Student: How does a small helical protein grip a topoisomerase surface where lysines and arginines are interspersed with nonpolar side chains?

Tutor: It has to accommodate the positive charges while covering the hydrocarbon around them, including the long stems of those same basic residues. All structures and outcomes here are computed, not measured, with each effect obtained by comparing predicted interfaces.

Student: The target sequence is: MSNKDRVDSLLEVEKILEDLREKNKTVPIVVEGIRDKESLRKLEIKGKIIIVNRGITLSDFCDQLSMKYSEIIILTDWDRKGGKICSIIIKSLAGRTRCDIEIRKRFAQHTTIKNVEELPSWIENMKMKMGKRTP

The starting minibinder is: SDLERLIALQKNVLEAKTWLEFWDRFMIAESLGESIISAAKGSEKGEEYKSVFEEFLKFVDDNWAEINNLPLQ

Folding the sequences together gives this model.
Amino acid sequence: MSNKDRVDSLLEVEKILEDLREKNKTVPIVVEGIRDKESLRKLEIKGKIIIVNRGITLSDFCDQLSMKYSEIIILTDWDRKGGKICSIIIKSLAGRTRCDIEIRKRFAQHTTIKNVEELPSWIENMKMKMGKRTP
Amino acid sequence: SDLERLIALQKNVLEAKTWLEFWDRFMIAESLGESIISAAKGSEKGEEYKSVFEEFLKFVDDNWAEINNLPLQ
């Protein structure tokens, strides 16, 4: 990966994060785990963050979401399990709650992270590699 | 045969052109695969079906970056 590619990727990730911070002021983010939530807090995402409830079915979880929210942002893991959860939530909430998955797709387009938990270290690693090349 | 059906569904999943299409097809293939394996539990055929399905899952996992980069719709 060239240094120009690293700069471009980091700039895109910072744009995604700013869009996410702004939207999250009024739209909750759904993540898989507490470490994902903690990572978003480190990135100054300060709005509502909801962790998928493993104590109930995804159908019941989605029913609860539809009673409270007209829109959600889905940021489940970018592995097979996280993708499956995302698709089930979209299908369950069709016609009830709007699901924003564009932010999720933008992260996949510009990073190699497998989950939100990795974002803070991914950013630090990109900055460190650029720092070594810039006196 | 059940094996042929499983393989056909897996091929259908891998031919998806969009991210949402992949997941629609994958959930169908997973549901049928689990049903076929369960119905043949405790037999050599059941172990064969399970092996074929697990190999498919490994292929999906090994190619996950490509799947995640499919157009949304």
């Amino acid at each position: 990966m060239s240094n120009k590619d690293r700069v471009d990727s980091l700039l895109e990730v910072e744009k995604i994060l700013e869009d996410l911070r702004e939207k999250n002021k009024t739209v909750p983010i759904v993540v898989e785990g507490i470490r994902d939530k903690e990572s978003l807090r480190k990135l100054e995402i300060k709005g509502k963050i909801i962790i998928v409830n493993r104590g109930i079915t995804l159908s019941d979880f989605c029913d609860q979401l539809s009673m409270k929210y007209s829109e959600i942002i889905i940021l489940t893991d970018w592995d097979r399990k996280g993708g499956k959860i995302c698709s089930i939530i979209i299908k369950s909430l069709a016609g009830r709650t709007r699901c924003d998955i564009e932010i999720r797709k933008r992260f996949a387009q510009h990073t190699t992270i497998k989950n939100v938990e990795e974002l803070p270290s991914w950013i630090e690693n990109m900055k460190m590699k650029m720092g070594k090349r810039t006196p | 045969s059940d094996l042929e059906r499983l393989i056909a569904l897996q091929k259908n999943v891998l031919e998806a052109k969009t991210w949402l299409e992949f997941w629609d097809r994958f959930m169908i293939a997973e549901s049928l695969g689990e049903s076929i394996i369960s119905a043949a539990k405790g037999s050599e055929k059941g172990e064969e079906y399970k092996s074929v399905f697990e190999e498919f899952l490994k292929f999906v996992d090994d190619n996950w970056a490509e799947i995640n980069n499919l157009p949304l719709q």

What does p.Pro71Leu do, in the binder's terminal loop?

Tutor: Predicted binding is reduced. Pro71 only grazes target Lys105, yet with leucine the binder has no reliable placement. Proline restricts the backbone, so it may help by holding the loop in shape. The starting design remains the current lead.

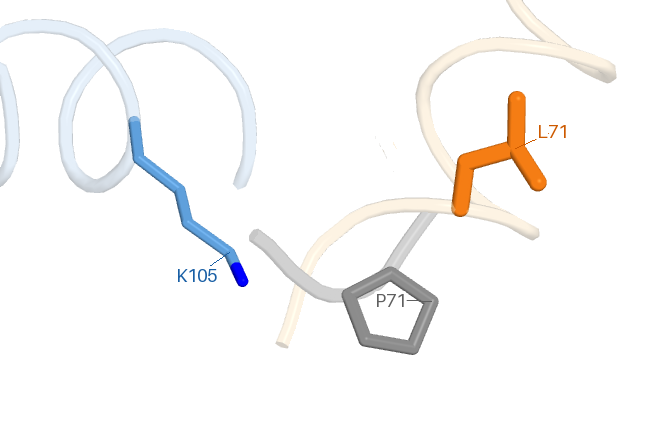
The p.Pro71Leu mutant laid onto the earlier pose near Lys105, with the old side chain gray, the new one orange and target residues blue. The close-ups each come from a single predicted structure, whose polar contacts are dashed; the text counts only contacts that most of the models share.

Student: What about p.Trp23Arg, in the binder's second helix?

Tutor: That gives a large predicted loss. Trp23 lies across target Arg80, Gly83, Lys84 and Ser87, and the mutant cannot be positioned with confidence. Glycine leaves room for a broad ring, whereas arginine probably covers that space poorly and brings positive charge to a basic patch.

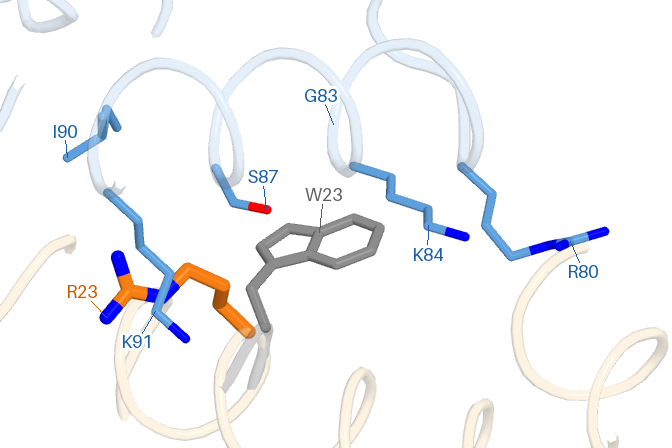
The p.Trp23Arg mutant overlaid on the earlier pose, with target Arg80, Gly83, Lys84 and Ser87.

Student: And p.Asn68Tyr, in the third helix?

Tutor: Predicted binding is essentially unchanged. Asn68 hydrogen-bonds to the backbone of target Trp78. Tyrosine instead rests against Trp78, Arg104 and Ala108 and hydrogen-bonds to Arg104. The exchange seems roughly even, and Asn68 stays.

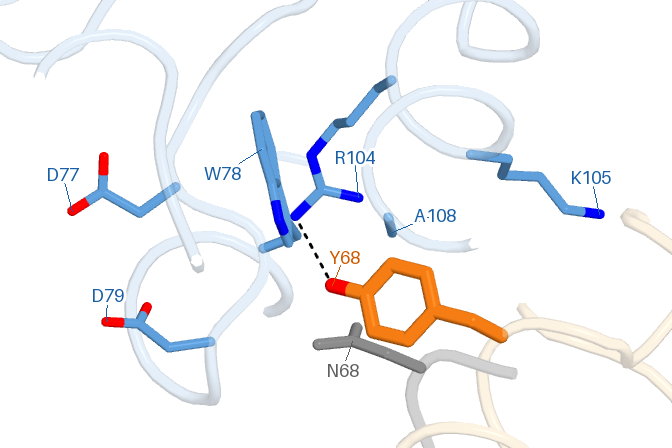
The p.Asn68Tyr substitution beside target Trp78, Arg104 and Ala108.

Student: How does p.Trp19Phe fare, in the second helix?

Tutor: It improves predicted binding. Tryptophan touches target Cys86, while phenylalanine reaches Ser87 too. Elsewhere, binder Phe26 meets target Lys84, binder Val60 meets Arg80, and binder Asn68 gains a hydrogen bond to Arg104. The smaller ring may let the helices settle more snugly. This mutant becomes the current lead.

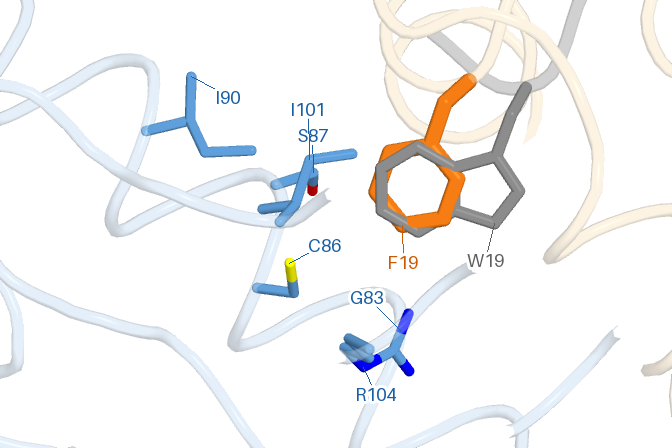
The p.Trp19Phe substitution beside target Cys86 and Ser87.

Student: What happens with p.Phe19Lys at that same position?

Tutor: Predicted binding drops sharply. The ring's contact with target Cys86 and Ser87 gives way to an uncertain binding arrangement. Both aromatic residues fit here, so a flexible, charged chain is probably a poor cover for this patch. Phe19 is kept.

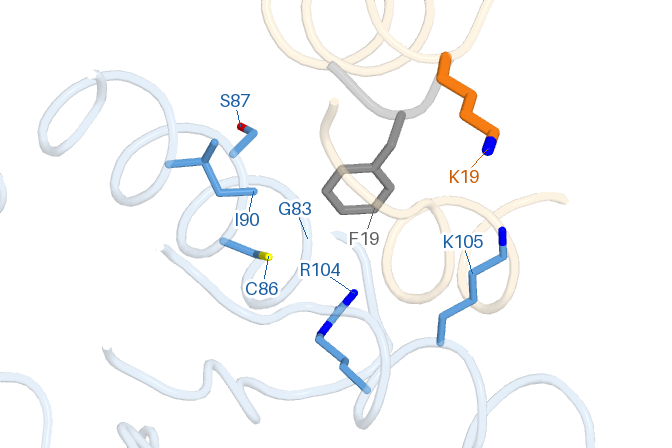
The p.Phe19Lys mutant overlaid on the earlier pose, near target Cys86, Ser87 and Arg104.

Student: And p.Leu32Phe, further along that helix?

Tutor: The result is a predicted gain. Neither side chain touches the target consistently, although binder Asn68 recovers the hydrogen bond to the Trp78 backbone seen in the starting design. Altered packing within the binder could be responsible, but the contacts do not establish a cause. The current lead now carries p.Trp19Phe + p.Leu32Phe.

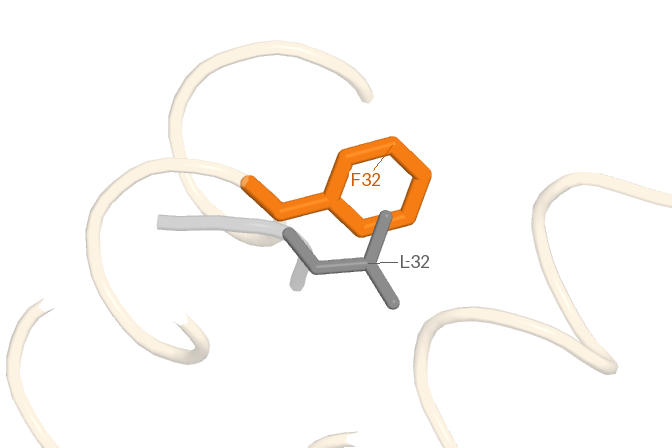
The p.Leu32Phe substitution, with no target residue close enough to be drawn.

Student: What does p.Leu20Ala do, next to binder Phe19?

Tutor: Predicted binding is greatly reduced. Leu20 nestles against target Ser87 and Ile90, and with alanine no dependable pose emerges. A methyl group is presumably too short to fill that space, so Leu20 stays.

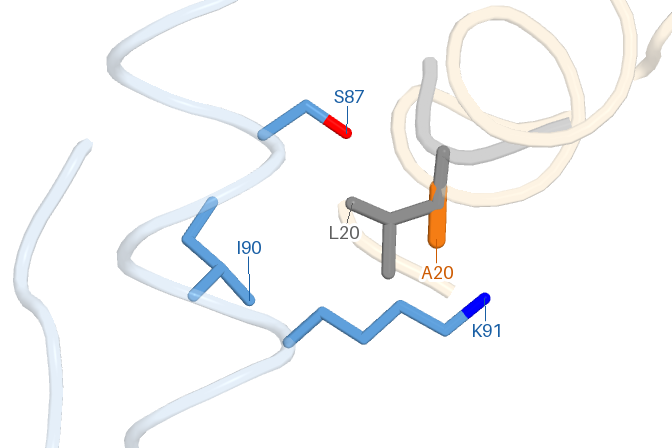
The p.Leu20Ala substitution near target Ser87, Ile90 and Lys91.

Student: How about p.Trp23Leu, which keeps that position nonpolar?

Tutor: A large predicted loss follows. The binder's placement becomes uncertain without the ring spanning target Arg80, Gly83, Lys84 and Ser87. Since neither leucine nor arginine stands in for it, tryptophan's broad, flat shape probably matters beyond hydrophobicity alone.

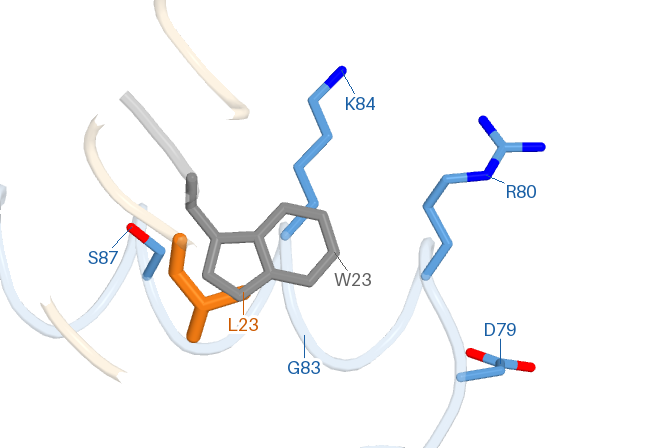
The p.Trp23Leu substitution facing target Arg80, Gly83, Lys84 and Ser87.

Student: What about p.Trp64Arg, in the third helix?

Tutor: Predicted binding is greatly improved. In the current lead, Trp64 leans on target Trp78. Arginine instead hydrogen-bonds to the backbone of target Thr112 and Ile113 and lies along Lys114. Binder Asn69 also gains a backbone hydrogen bond to Lys105, and binder Leu72 reaches Ile90, while Asn68 loses touch with Ala108. Arginine's length and hydrogen-bond donors suit backbone carbonyls, which may explain why it works even beside a lysine. This substitution joins the current lead.

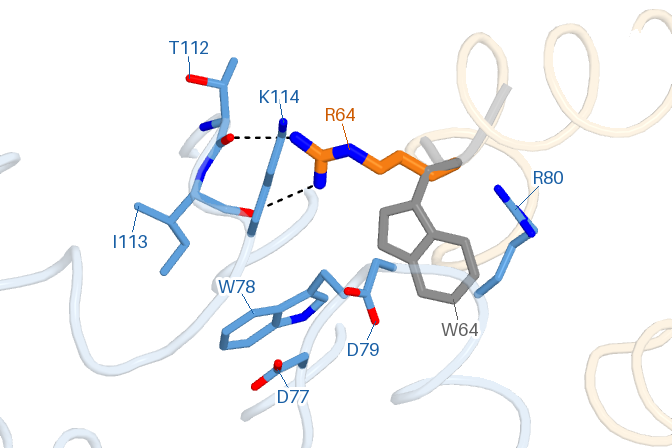
The p.Trp64Arg substitution with target Trp78, Thr112, Ile113 and Lys114.

Student: And p.Asp24Ile, back in the second helix?

Tutor: It causes a steep predicted loss. Asp24 sits against target Lys91 and forms a salt bridge with it, whereas the mutant has no trustworthy pose. Isoleucine cannot pair with that charge, which is the likely cost. Asp24 is retained.

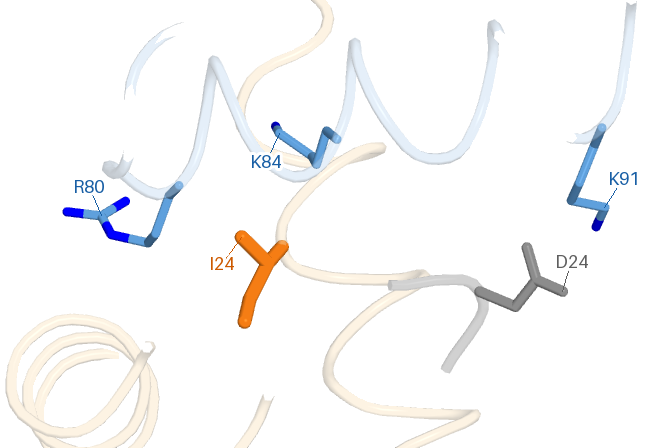
The p.Asp24Ile mutant overlaid on the earlier pose, near target Lys84 and Lys91.

Student: What does the charge reversal p.Glu30Arg do on that helix?

Tutor: Predicted binding falls a long way. Glu30 forms a salt bridge with target Lys84, and with arginine the complex is no longer confidently modelled. Attraction probably turns into repulsion, so what arginine offers depends on what it faces. Glu30 stays.

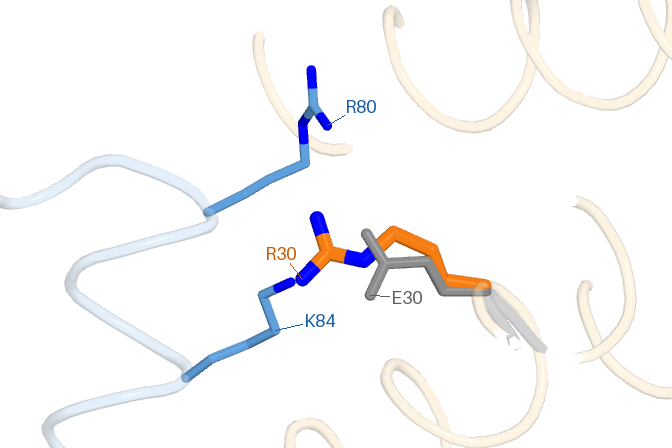
The p.Glu30Arg mutant overlaid on the earlier pose, near target Arg80 and Lys84.

Student: How does a larger side chain at position 20 fare, as in p.Leu20Phe?

Tutor: The predicted loss is large. Phenylalanine touches target Ser87, Ile90 and Lys91, just as leucine does in the current lead, but binder Asp24 no longer packs against Lys91. The ring may crowd its neighbours. Together with the alanine mutant, this suggests a space sized for leucine.

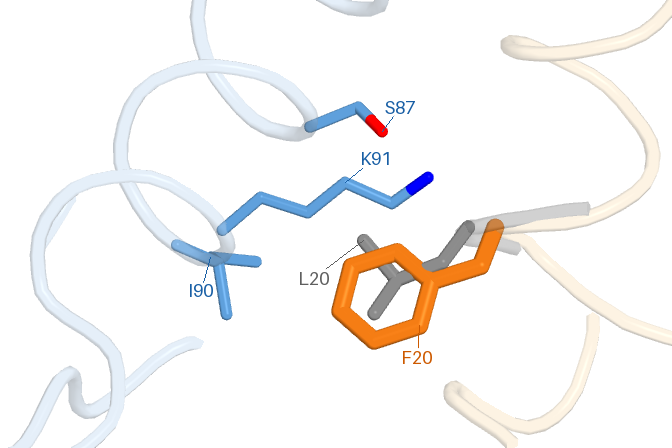
The p.Leu20Phe substitution against target Ser87, Ile90 and Lys91.

Student: And p.Leu72Phe, in the terminal loop?

Tutor: Predicted binding is reduced. Both side chains rest on target Ile90 and Ile101, so the contacts do not explain the difference. Leucine may simply fit those branched surfaces better than a flat ring, and it is kept.

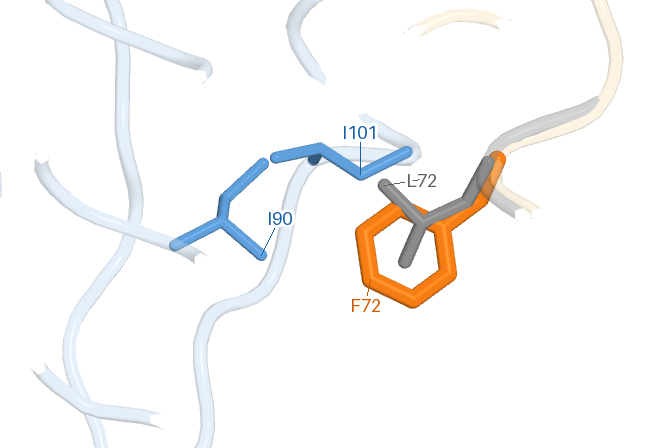
The p.Leu72Phe substitution beside target Ile90 and Ile101.

Student: What about p.Leu70Asn, in the same loop?

Tutor: It brings a large predicted loss. Leu70 merely brushes target Lys105, yet the mutant cannot be placed reliably. So slight a contact hardly accounts for that, and the nonpolar side chain may instead help organize the loop. The current lead stands.

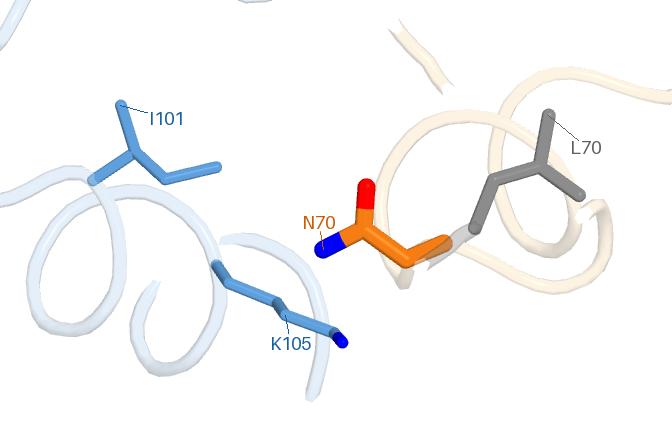
The p.Leu70Asn mutant overlaid on the earlier pose, near target Ile101 and Lys105.

Student: What does p.Leu57Asp do, in the third helix?

Tutor: It reduces predicted binding. Leucine lies against target Arg80, and aspartate keeps that contact while adding a salt bridge. Binder Asp61 also gains a hydrogen bond to the Arg80 backbone. However, binder Arg64 loses its bond to the Ile113 backbone, touches Trp78 and comes close to the like charge of Lys114. That rearrangement, or the loss of nonpolar cover, may outweigh the new ion pair. Leu57 stays.

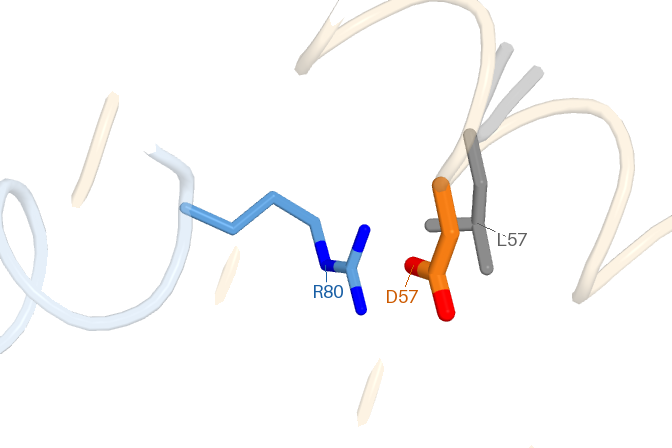
The p.Leu57Asp substitution beside target Arg80.

Student: And p.Leu57Ile?

Tutor: Predicted binding is about the same. Isoleucine lies against target Arg80 as leucine does, consistent with either nonpolar shape covering the arginine's stem. The current lead keeps leucine.

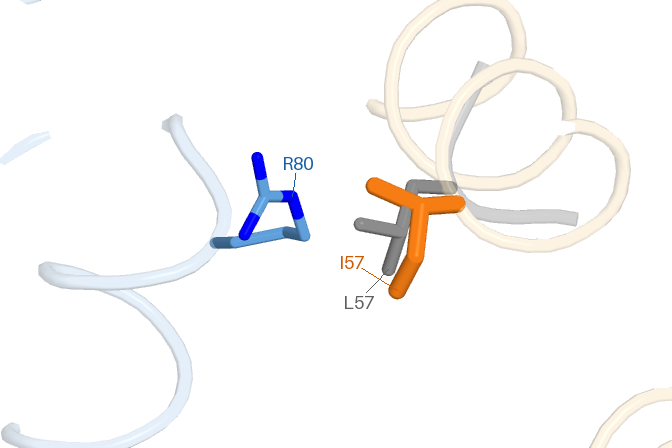
The p.Leu57Ile substitution beside target Arg80.

Student: Which design is best overall?

Tutor: It is p.Trp19Phe + p.Leu32Phe + p.Trp64Arg, with a confidently modelled interface and a large predicted gain over the start. Its sequence is: SDLERLIALQKNVLEAKTFLEFWDRFMIAESFGESIISAAKGSEKGEEYKSVFEEFLKFVDDNRAEINNLPLQ

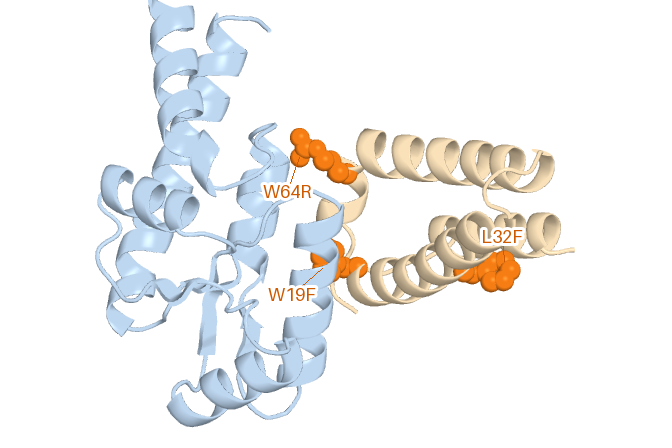
The whole final complex, with the target pale blue, the binder pale orange and the side chains that differ from the start as orange spheres.

Student: So what does this target want from a binder?

Tutor: The predictions favor well-fitted nonpolar side chains along the target helix running from Arg80 to Lys91. On the binder, that means Phe19 over Cys86 and Ser87, Leu20 against Ile90, the broad ring of Trp23 over Gly83, and leucine or isoleucine at 57 beside Arg80. Acidic residues border this core, with Asp24 pairing with target Lys91 and Glu30 with Lys84. Asp61 pairs with Arg80, though it is not varied here.

They also favor binder Arg64 reaching the backbone of target Thr112 and Ile113, Leu72 on Ile90 and Ile101, and Phe32, Leu70 and Pro71, whose roles may be indirect. Position 68 accepts asparagine or tyrosine.

The changes to avoid are positive charge at binder positions 19, 23 or 30, removing the acid at 24, shrinking Trp23, resizing Leu20 and putting a ring at 72. As aspartate at 57 suggests, an extra salt bridge need not improve predicted binding when it replaces a nonpolar contact.